# Side-chain choices in a minibinder against a CarD-like protein

Target, a CarD-like protein from Anaerofustis: MYKVDEIILYDTEGVCRISEITEKTFGGKKQKYYILNTVSKNSMTIYVPVDNEKQTSKMRKILSSDEIYKLIRNMPNEDLIWIENDGERKETYKQIIQSGDRRGLIKIIRTLHFQKEQLTKQGKKLHMSDEQFMKSAQKILHEEFSHVLKIEPNQVIPFIVNELKIEHAN

Starting binder, a helical miniprotein of 84 residues: DDEADFFEIMQYFLNQLKRHLERNKDEDMDEEDFLEVIKRYSRNFEDILENFSDDDDDREFIEKILRYLFKRFKKAYKKYKKNQ

Structure prediction before any mutation:
Amino acid sequence: MYKVDEIILYDTEGVCRISEITEKTFGGKKQKYYILNTVSKNSMTIYVPVDNEKQTSKMRKILSSDEIYKLIRNMPNEDLIWIENDGERKETYKQIIQSGDRRGLIKIIRTLHFQKEQLTKQGKKLHMSDEQFMKSAQKILHEEFSHVLKIEPNQVIPFIVNELKIEHAN
Amino acid sequence: DDEADFFEIMQYFLNQLKRHLERNKDEDMDEEDFLEVIKRYSRNFEDILENFSDDDDDREFIEKILRYLFKRFKKAYKKYKKNQ
């Protein structure tokens, strides 16, 4: 059960705030809804029925700062998850992003960055869908890091780089 | 009237779509891009509709709503392209 003003991760939309928990009537059925607002500049309002487990399972708690530091330390060690079949890759990456699996988001970013570098050496480009997956994974991950660490969005990458330098110096 | 809250939320969704199109009026969107925008803004509404039972009356109501929404989306697209 989530509370009003709680910050959560939702589906593929990223970081959201719960602005209300209220009853709405649709088709004569009165039900309780979470009302979510995305934290991005172009905020969206999202309605999630409180009693629908399929839809509420797309809501995930925000990580602690300790959990984020652990993710950063392990970033260089994350396995790549390239999938040759385009359809299978799209479905797998979509499910990872929707589930709120932060290690999975890092794996997607690392995998597609590596693939993009290899394709560029061949004079080729990533599929549009892969570029979108990488951007979506980065957006979601950086929004959470920015919020939890209380740093500006443009400071997330410098912060990660600095943390990795400290780990390697020791 | 059972439909009052529904029309309120439907209008809110259409207003969100209208705002998105206005913010991006200088973008050159083809039909496929526009359909993707529609899908994004309609997904939560579709998720709400899935929360109704499989009763034949509920399904007929949902189908009428979806047809109305698709008509409104088509109208919005024609207006958007005309203003390019």
């Amino acid at each position: 059960m989530y509370k009003v003003d709680e910050i959560i991760l939702y589906d593929t939309e990223g970081v959201c705030r719960i602005s209300e928990i209220t009853e709405k009537t649709f088709g004569g059925k009165k039900q309780k809804y979470y009302i979510l607002n995305t934290v991005s500049k172009n905020s969206m309002t999202i309605y999630v029925p409180v009693d629908n487990e399929k839809q509420t399972s797309k809501m995930r708690k925000i990580l602690s700062s300790d959990e984020i530091y652990k993710l950063i330390r392990n970033m260089p060690n994350e396995d790549l998850i390239w999938i040759e079949n385009d359809g299978e890759r799209k479905e797998t990456y979509k499910q990872i992003i929707q589930s709120g699996d932060r290690r999975g988001l890092i794996k997607i970013i690392r995998t597609l960055h590596f693939q993009k570098e290899q394709l560029t050496k061949q004079g080729k480009k990533l599929h549009m869908s892969d570029e979108q997956f990488m951007k979506s994974a980065q957006k979601i991950l950086h929004e959470e890091f920015s919020h939890v660490l209380k740093i500006e969005p443009n400071q997330v990458i410098p912060f990660i780089v600095n943390e990795l330098k400290i780990e390697h110096a020791n | 009237d059972d439909e009052a809250d529904f029309f309120e939320i439907m209008q809110y969704f259409l207003n969100q779509l209208k705002r998105h199109l206005e913010r991006n009026k200088d973008e050159d969107m083809d039909e496929e891009d526009f359909l993707e925008v529609i899908k994004r803004y309609s997904r939560n509404f579709e998720d709400i509709l899935e929360n109704f039972s499989d009763d034949d009356d509920d399904r007929e109501f949902i189908e009428k709503i979806l047809r109305y929404l698709f008509k409104r989306f088509k109208k919005a697209y024609k207006k958007y392209k005309k203003n390019q």

The site centers on target strands that present the nonpolar and aromatic side chains F26, Y33, M44, I46, Y47 and P49. Around them lie polar and charged target residues, including E13, K29, N42 and Q55. The binder meets this surface mainly with its first two helices.

All structures here are computed, and every verdict on binding comes from assessing those models, with nothing measured. Each round alters the parent sequence, meaning the best design up to that point.

## Round 1: I48K and S53W

What happens when binder helix 2 takes a lysine and the following loop a tryptophan?

The pair is predicted to weaken binding and is dropped. In the parent sequence, I48 rests against target F26, Y33 and Y47, while S53 hydrogen-bonds to target K29. The variant cannot be placed reliably on the target. A charge amid aromatic rings is a plausible cause, though the two replacements cannot be judged separately.

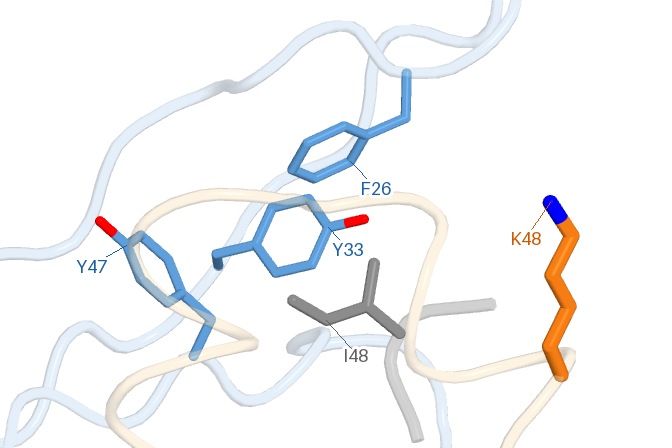
I48K laid onto the parent's pose near target F26, Y33 and Y47, with the old side chain gray, the new one orange and target residues blue. In every panel, a dashed line is a polar contact in that particular model; the text follows the consensus of the predictions, so the two can differ.

## Round 2: Q16E

How does the binder fare with this helix 1 amide turned into an acid?

Q16E is predicted to be advantageous and enters the parent sequence. The glutamine only grazes target M44 and T45, whereas the glutamate hydrogen-bonds to target Y47. Binder H20 also gains contact with target N42 and a hydrogen bond to the target S43 backbone, suggesting that the helix settles more closely.

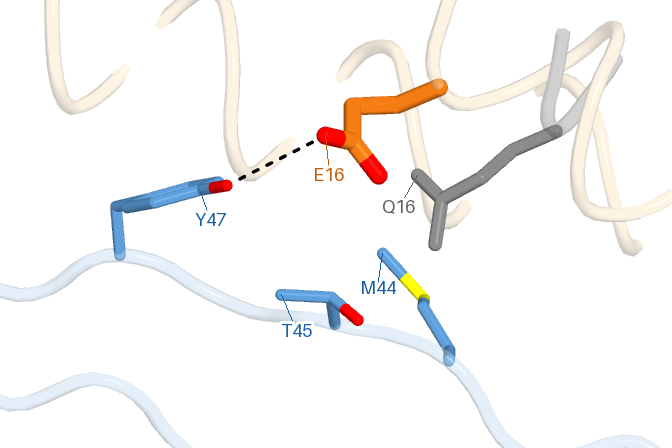
Q16E with target M44, T45 and Y47.

## Round 3: R23D and N44D

What follows from putting an aspartate into each interface helix?

The result is computed to be strongly unfavorable, so neither stays. Binder R23 ordinarily hydrogen-bonds to the target S43 backbone, and binder N44 touches target I46 while bonding to the target Y47 backbone. The variant has no dependable bound arrangement. Aspartate's side chain cannot donate hydrogen bonds as arginine and asparagine do, which may matter at either position.

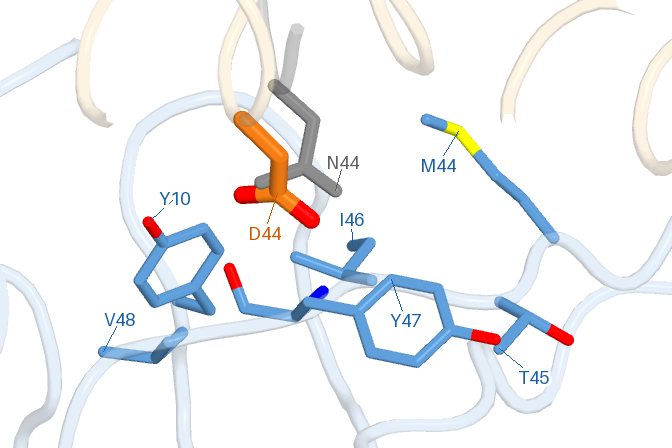
N44D overlaid on the parent's pose, with target Y10 and M44 through V48.

## Round 4: D5N

Does removing a negative charge near the start of helix 1 matter?

D5N is predicted to be tolerated, with no clear gain, and D5 stays. Both side chains touch target G27. The asparagine adds a hydrogen bond to that backbone, and binder N24 gains one to target N42. Such bonds may earn little because water competes for the same groups.

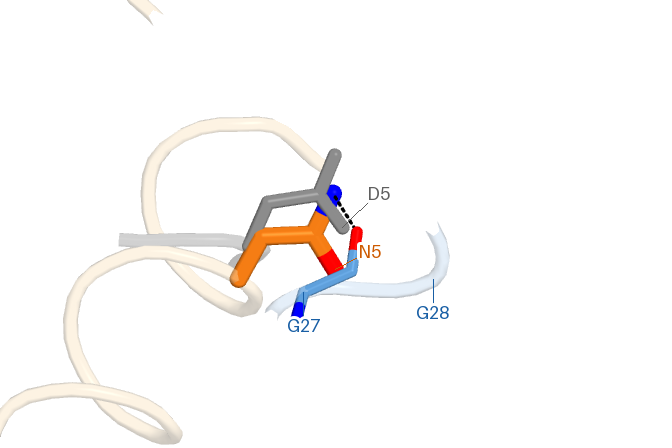
D5N beside target G27 and G28.

## Round 5: R40Y

What is the effect of trading this helix 2 arginine for an aromatic ring?

R40Y is predicted to be severely damaging and is discarded. The arginine lies against target M44 and E13, forming a salt bridge with the latter. With tyrosine, no reliable complex emerges. The likely reason is that arginine offers both a long nonpolar stem and a positive tip, and tyrosine cannot supply the charge.

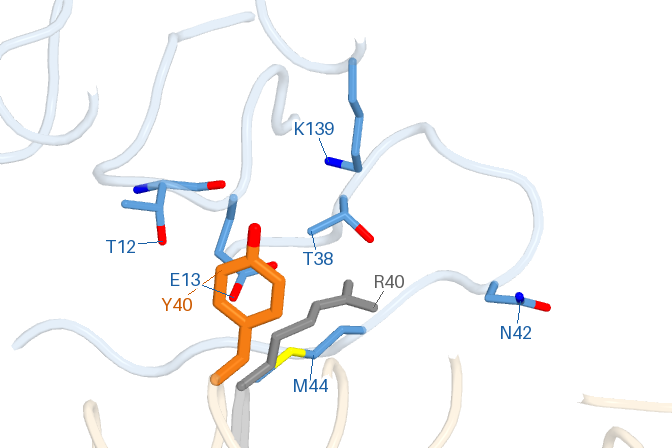
R40Y set on the parent's pose, with target residues including E13, T38 and M44.

## Round 6: D5E and E36F

How do a longer acid in helix 1 and a phenylalanine in helix 2 fare together?

They are predicted to weaken binding greatly, and the parent sequence stands. Binder D5 touches target G27, while binder E36 has no consistent target partner. The variant's placement is uncertain, and these contacts do not explain so large a loss.

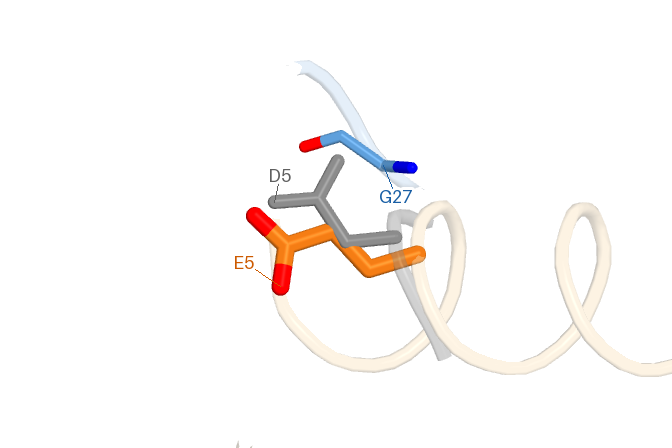
D5E next to target G27.

## Round 7: F52L

What comes of exchanging the ring at the end of helix 2 for leucine?

This replacement is computed to be favorable and is carried forward. Leucine keeps the phenylalanine's contacts with target F26 and K29, and its backbone now hydrogen-bonds to K29. The smaller side chain may let the helix end fit better. The gain comes even though binder E16 loses its hydrogen bond to target Y47, and binder H20 its bond to target S43.

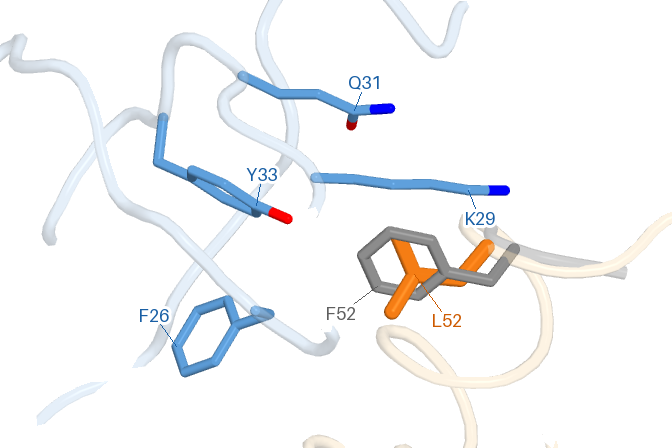
F52L among target F26, K29, Q31 and Y33.

## Round 8: D47Y and N51W

How does helix 2 respond to aromatic side chains at two polar positions?

The combination is predicted to be highly damaging and is set aside. Binder Y47 still touches target Q55 but lacks the backbone hydrogen bond that D47 makes to it. Binder W51 spreads over target Q31, P49, D51 and N52, keeping the asparagine's hydrogen bond to Q31 but losing the one to N52. Binder I48 also loses contact with target F26. The added bulk may shift the helix, outweighing any relief from removing an acid near target D11.

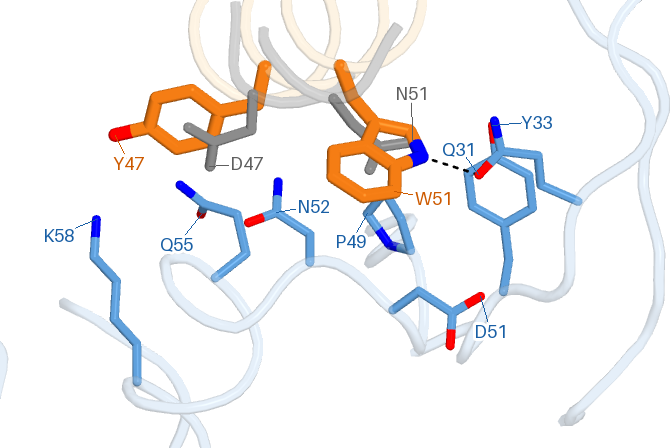
N51W and D47Y with target residues including Q31, P49, N52 and Q55.

## Round 9: Y12F and H20F

What do two phenylalanines do along helix 1?

Together they are predicted to strengthen binding, and both join the parent sequence. Binder F12 stays against target F26 and Y47, giving up the tyrosine's hydrogen bond to Y47. Binder F20 reaches target N42, S43 and M44, where histidine meets only N42. That broader coverage could account for the gain, but neither replacement is tested alone.

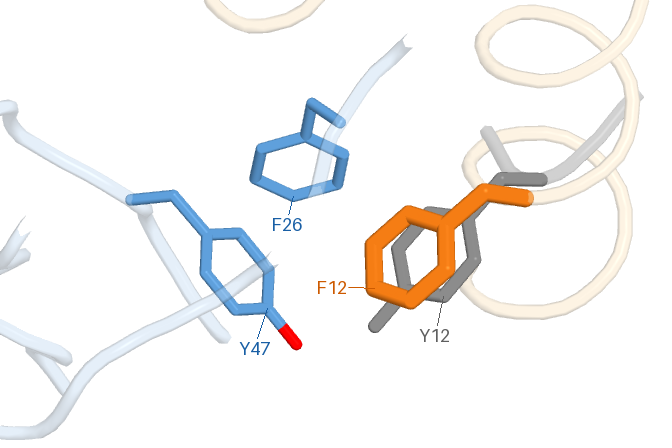
Y12F with target F26 and Y47.

## Round 10: R67D

Does reversing a charge on helix 3 make a difference?

The reversal is computed to be neutral and is not adopted. Neither arginine nor aspartate keeps any regular contact with the target here, which probably explains the indifference.

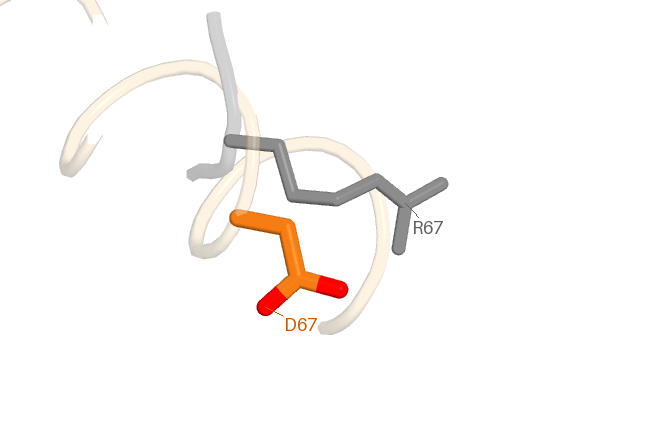
R67D, with no target residue near enough to be drawn.

## Round 11: Q11D and N51F

What results when an acid in helix 1 accompanies a ring in helix 2?

The pair is predicted to be tolerated, leaving the parent sequence as it is. Binder position 11 has no lasting target contact in either form. Binder F51 lies against target Q31, P49, D51 and N52 but forfeits the hydrogen bonds to Q31 and N52, and binder D47 loses its backbone bond to target Q55. Wider packing may offset those losses. A ring at position 51 therefore seems insufficient in itself to explain round 8.

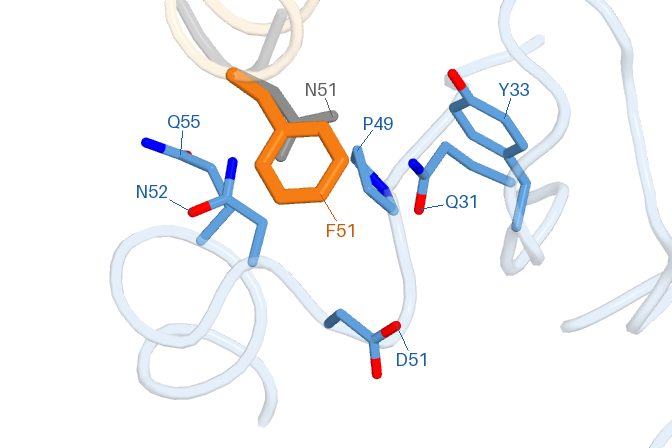
N51F with target residues including Q31, P49, D51 and N52.

## Round 12: M29F

What happens when a methionine in a binder loop becomes phenylalanine?

M29F is predicted to weaken binding sharply, so methionine remains. M29 has no persistent contact with the target, yet the variant lacks a trustworthy bound position. The contacts offer no explanation, although a disturbance of the binder's own fold is possible.

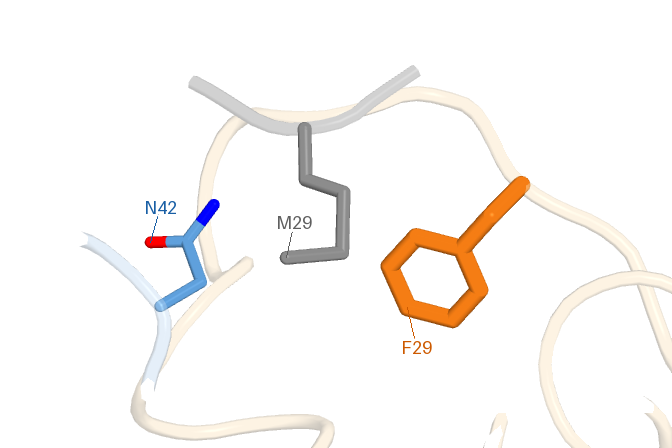
M29F superimposed on the parent's pose, near target N42.

## Round 13: R23K and R43L

How does the design fare when two arginines become lysine and leucine?

This variant is computed to be very unfavorable and is not kept. In the parent sequence, R23 hydrogen-bonds to the target S43 backbone and R43 forms a salt bridge with target E13. The altered binder cannot be positioned with confidence. Leucine cannot pair with the acid, and lysine may not reproduce arginine's bonding geometry, so either could be responsible.

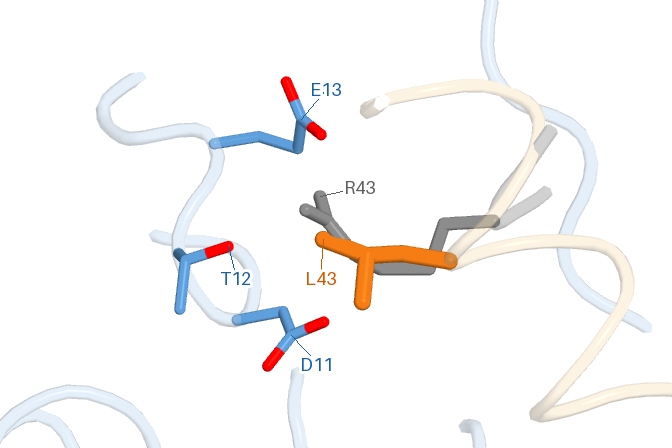
R43L laid onto the parent's pose beside target D11, T12 and E13.

## Round 14: I9L

Does it matter where this helix 1 side chain branches?

I9L is predicted to leave binding about the same, and isoleucine is retained. Leucine keeps the contact with target F26 but not the one with G27, suggesting that the latter is dispensable at this position.

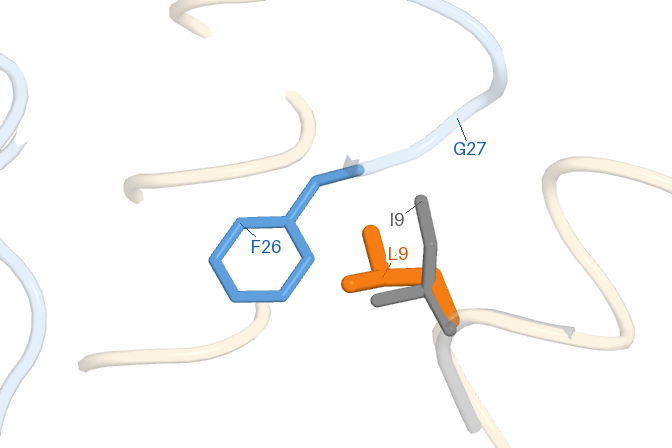
I9L alongside target F26 and G27.

## Round 15: D5Q

What does a longer amide do at binder position 5?

Glutamine is computed to make little difference, so D5 stays. Like asparagine in round 4, it preserves the contact with target G27 and adds a hydrogen bond to its backbone. Again, an extra bond at this edge brings no evident benefit.

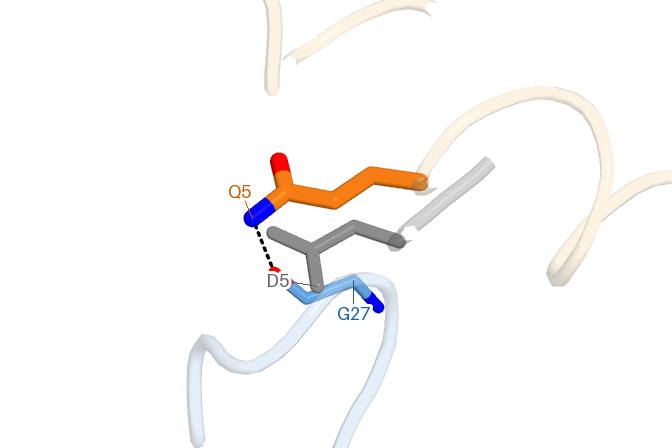
D5Q near target G27.

## Round 16: I48V

What is the effect of trimming one carbon from this helix 2 isoleucine?

Valine is predicted to be tolerated but does not displace I48. It still touches target F26, though it no longer reaches target Y33 or Y47. Set beside round 1, this hints that nonpolar character matters more than exact size, with the caveat that the lysine there comes with a second replacement.

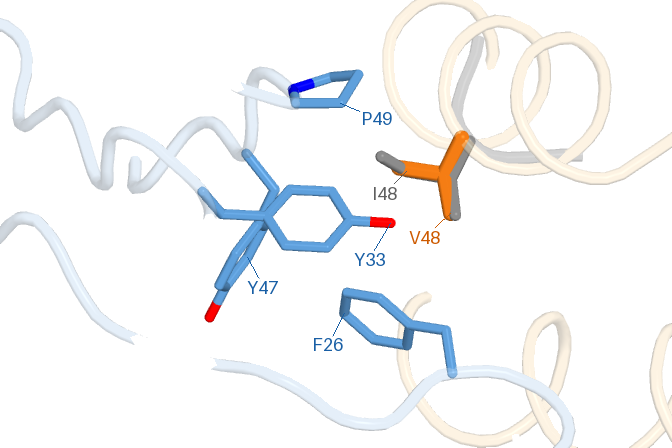
I48V with target F26, Y33, Y47 and P49.

## Round 17: E8D

Does shortening an acid on helix 1 change anything?

The computed effect is negligible, and the parent sequence keeps E8. Neither side chain engages the target consistently, and the charge is unchanged.

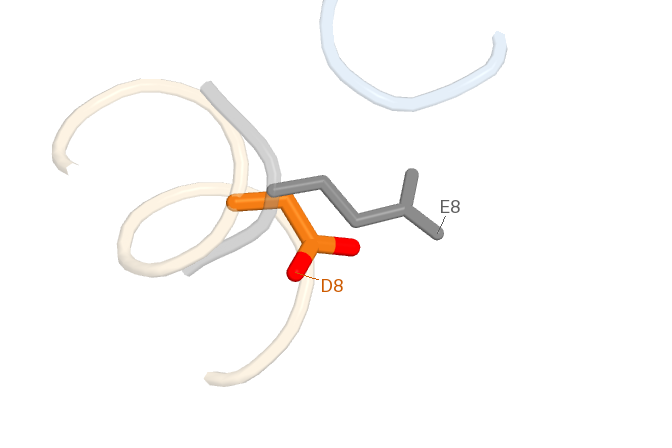
E8D, with no target residue close enough to show.

## The resulting design

The best design carries Y12F, Q16E, H20F and F52L: DDEADFFEIMQFFLNELKRFLERNKDEDMDEEDFLEVIKRYSRNFEDILENLSDDDDDREFIEKILRYLFKRFKKAYKKYKKNQ

It is predicted to bind far better than the starting binder, and its interface is modelled with confidence. In this model, the hydrogen bond from binder E16 to target Y47 is present again.

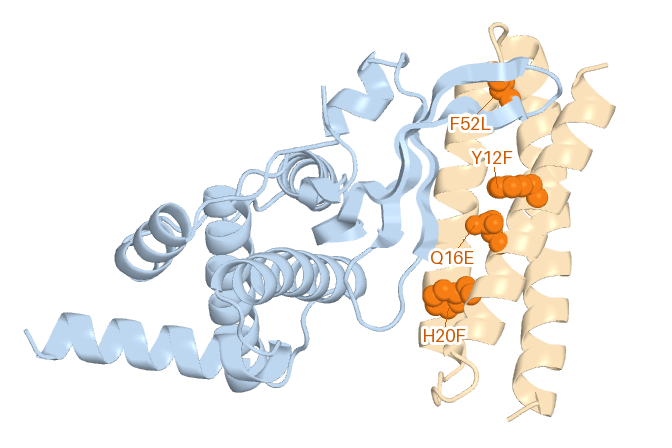
The whole final complex, with the target pale blue, the binder pale orange and the side chains that differ from the start as orange spheres.

## What this target wants from a binder

At the center, the predictions favor nonpolar side chains over the target's aromatic patch of F26, Y33 and Y47, supplied by binder I9, F12, F13, I48 and L52. Leucine is preferred to phenylalanine at 52, while positions 9 and 48 accept modest aliphatic changes. Glutamate is favored over glutamine at 16, facing target Y47. Phenylalanines at 12 and 20 are favored as a pair, with binder F20 joining Y41 against target M44.

Around that center, the models favor specific polar partners. Binder R40 and R43 pair with target E13, and the evidence is clearest for R40. Binder R23 and N44 hydrogen-bond to the target backbone, and binder D47 and N51 meet target Q55, Q31 and N52.

The predictions argue against tyrosine at binder position 40 and phenylalanine at 29, even though M29 has no regular target contact. They also disfavor the pairs I48K with S53W, R23D with N44D, D5E with E36F, D47Y with N51W, and R23K with R43L, without singling out either member. Amides at position 5 and aspartates at 8 or 67 are expected to bring little gain or loss.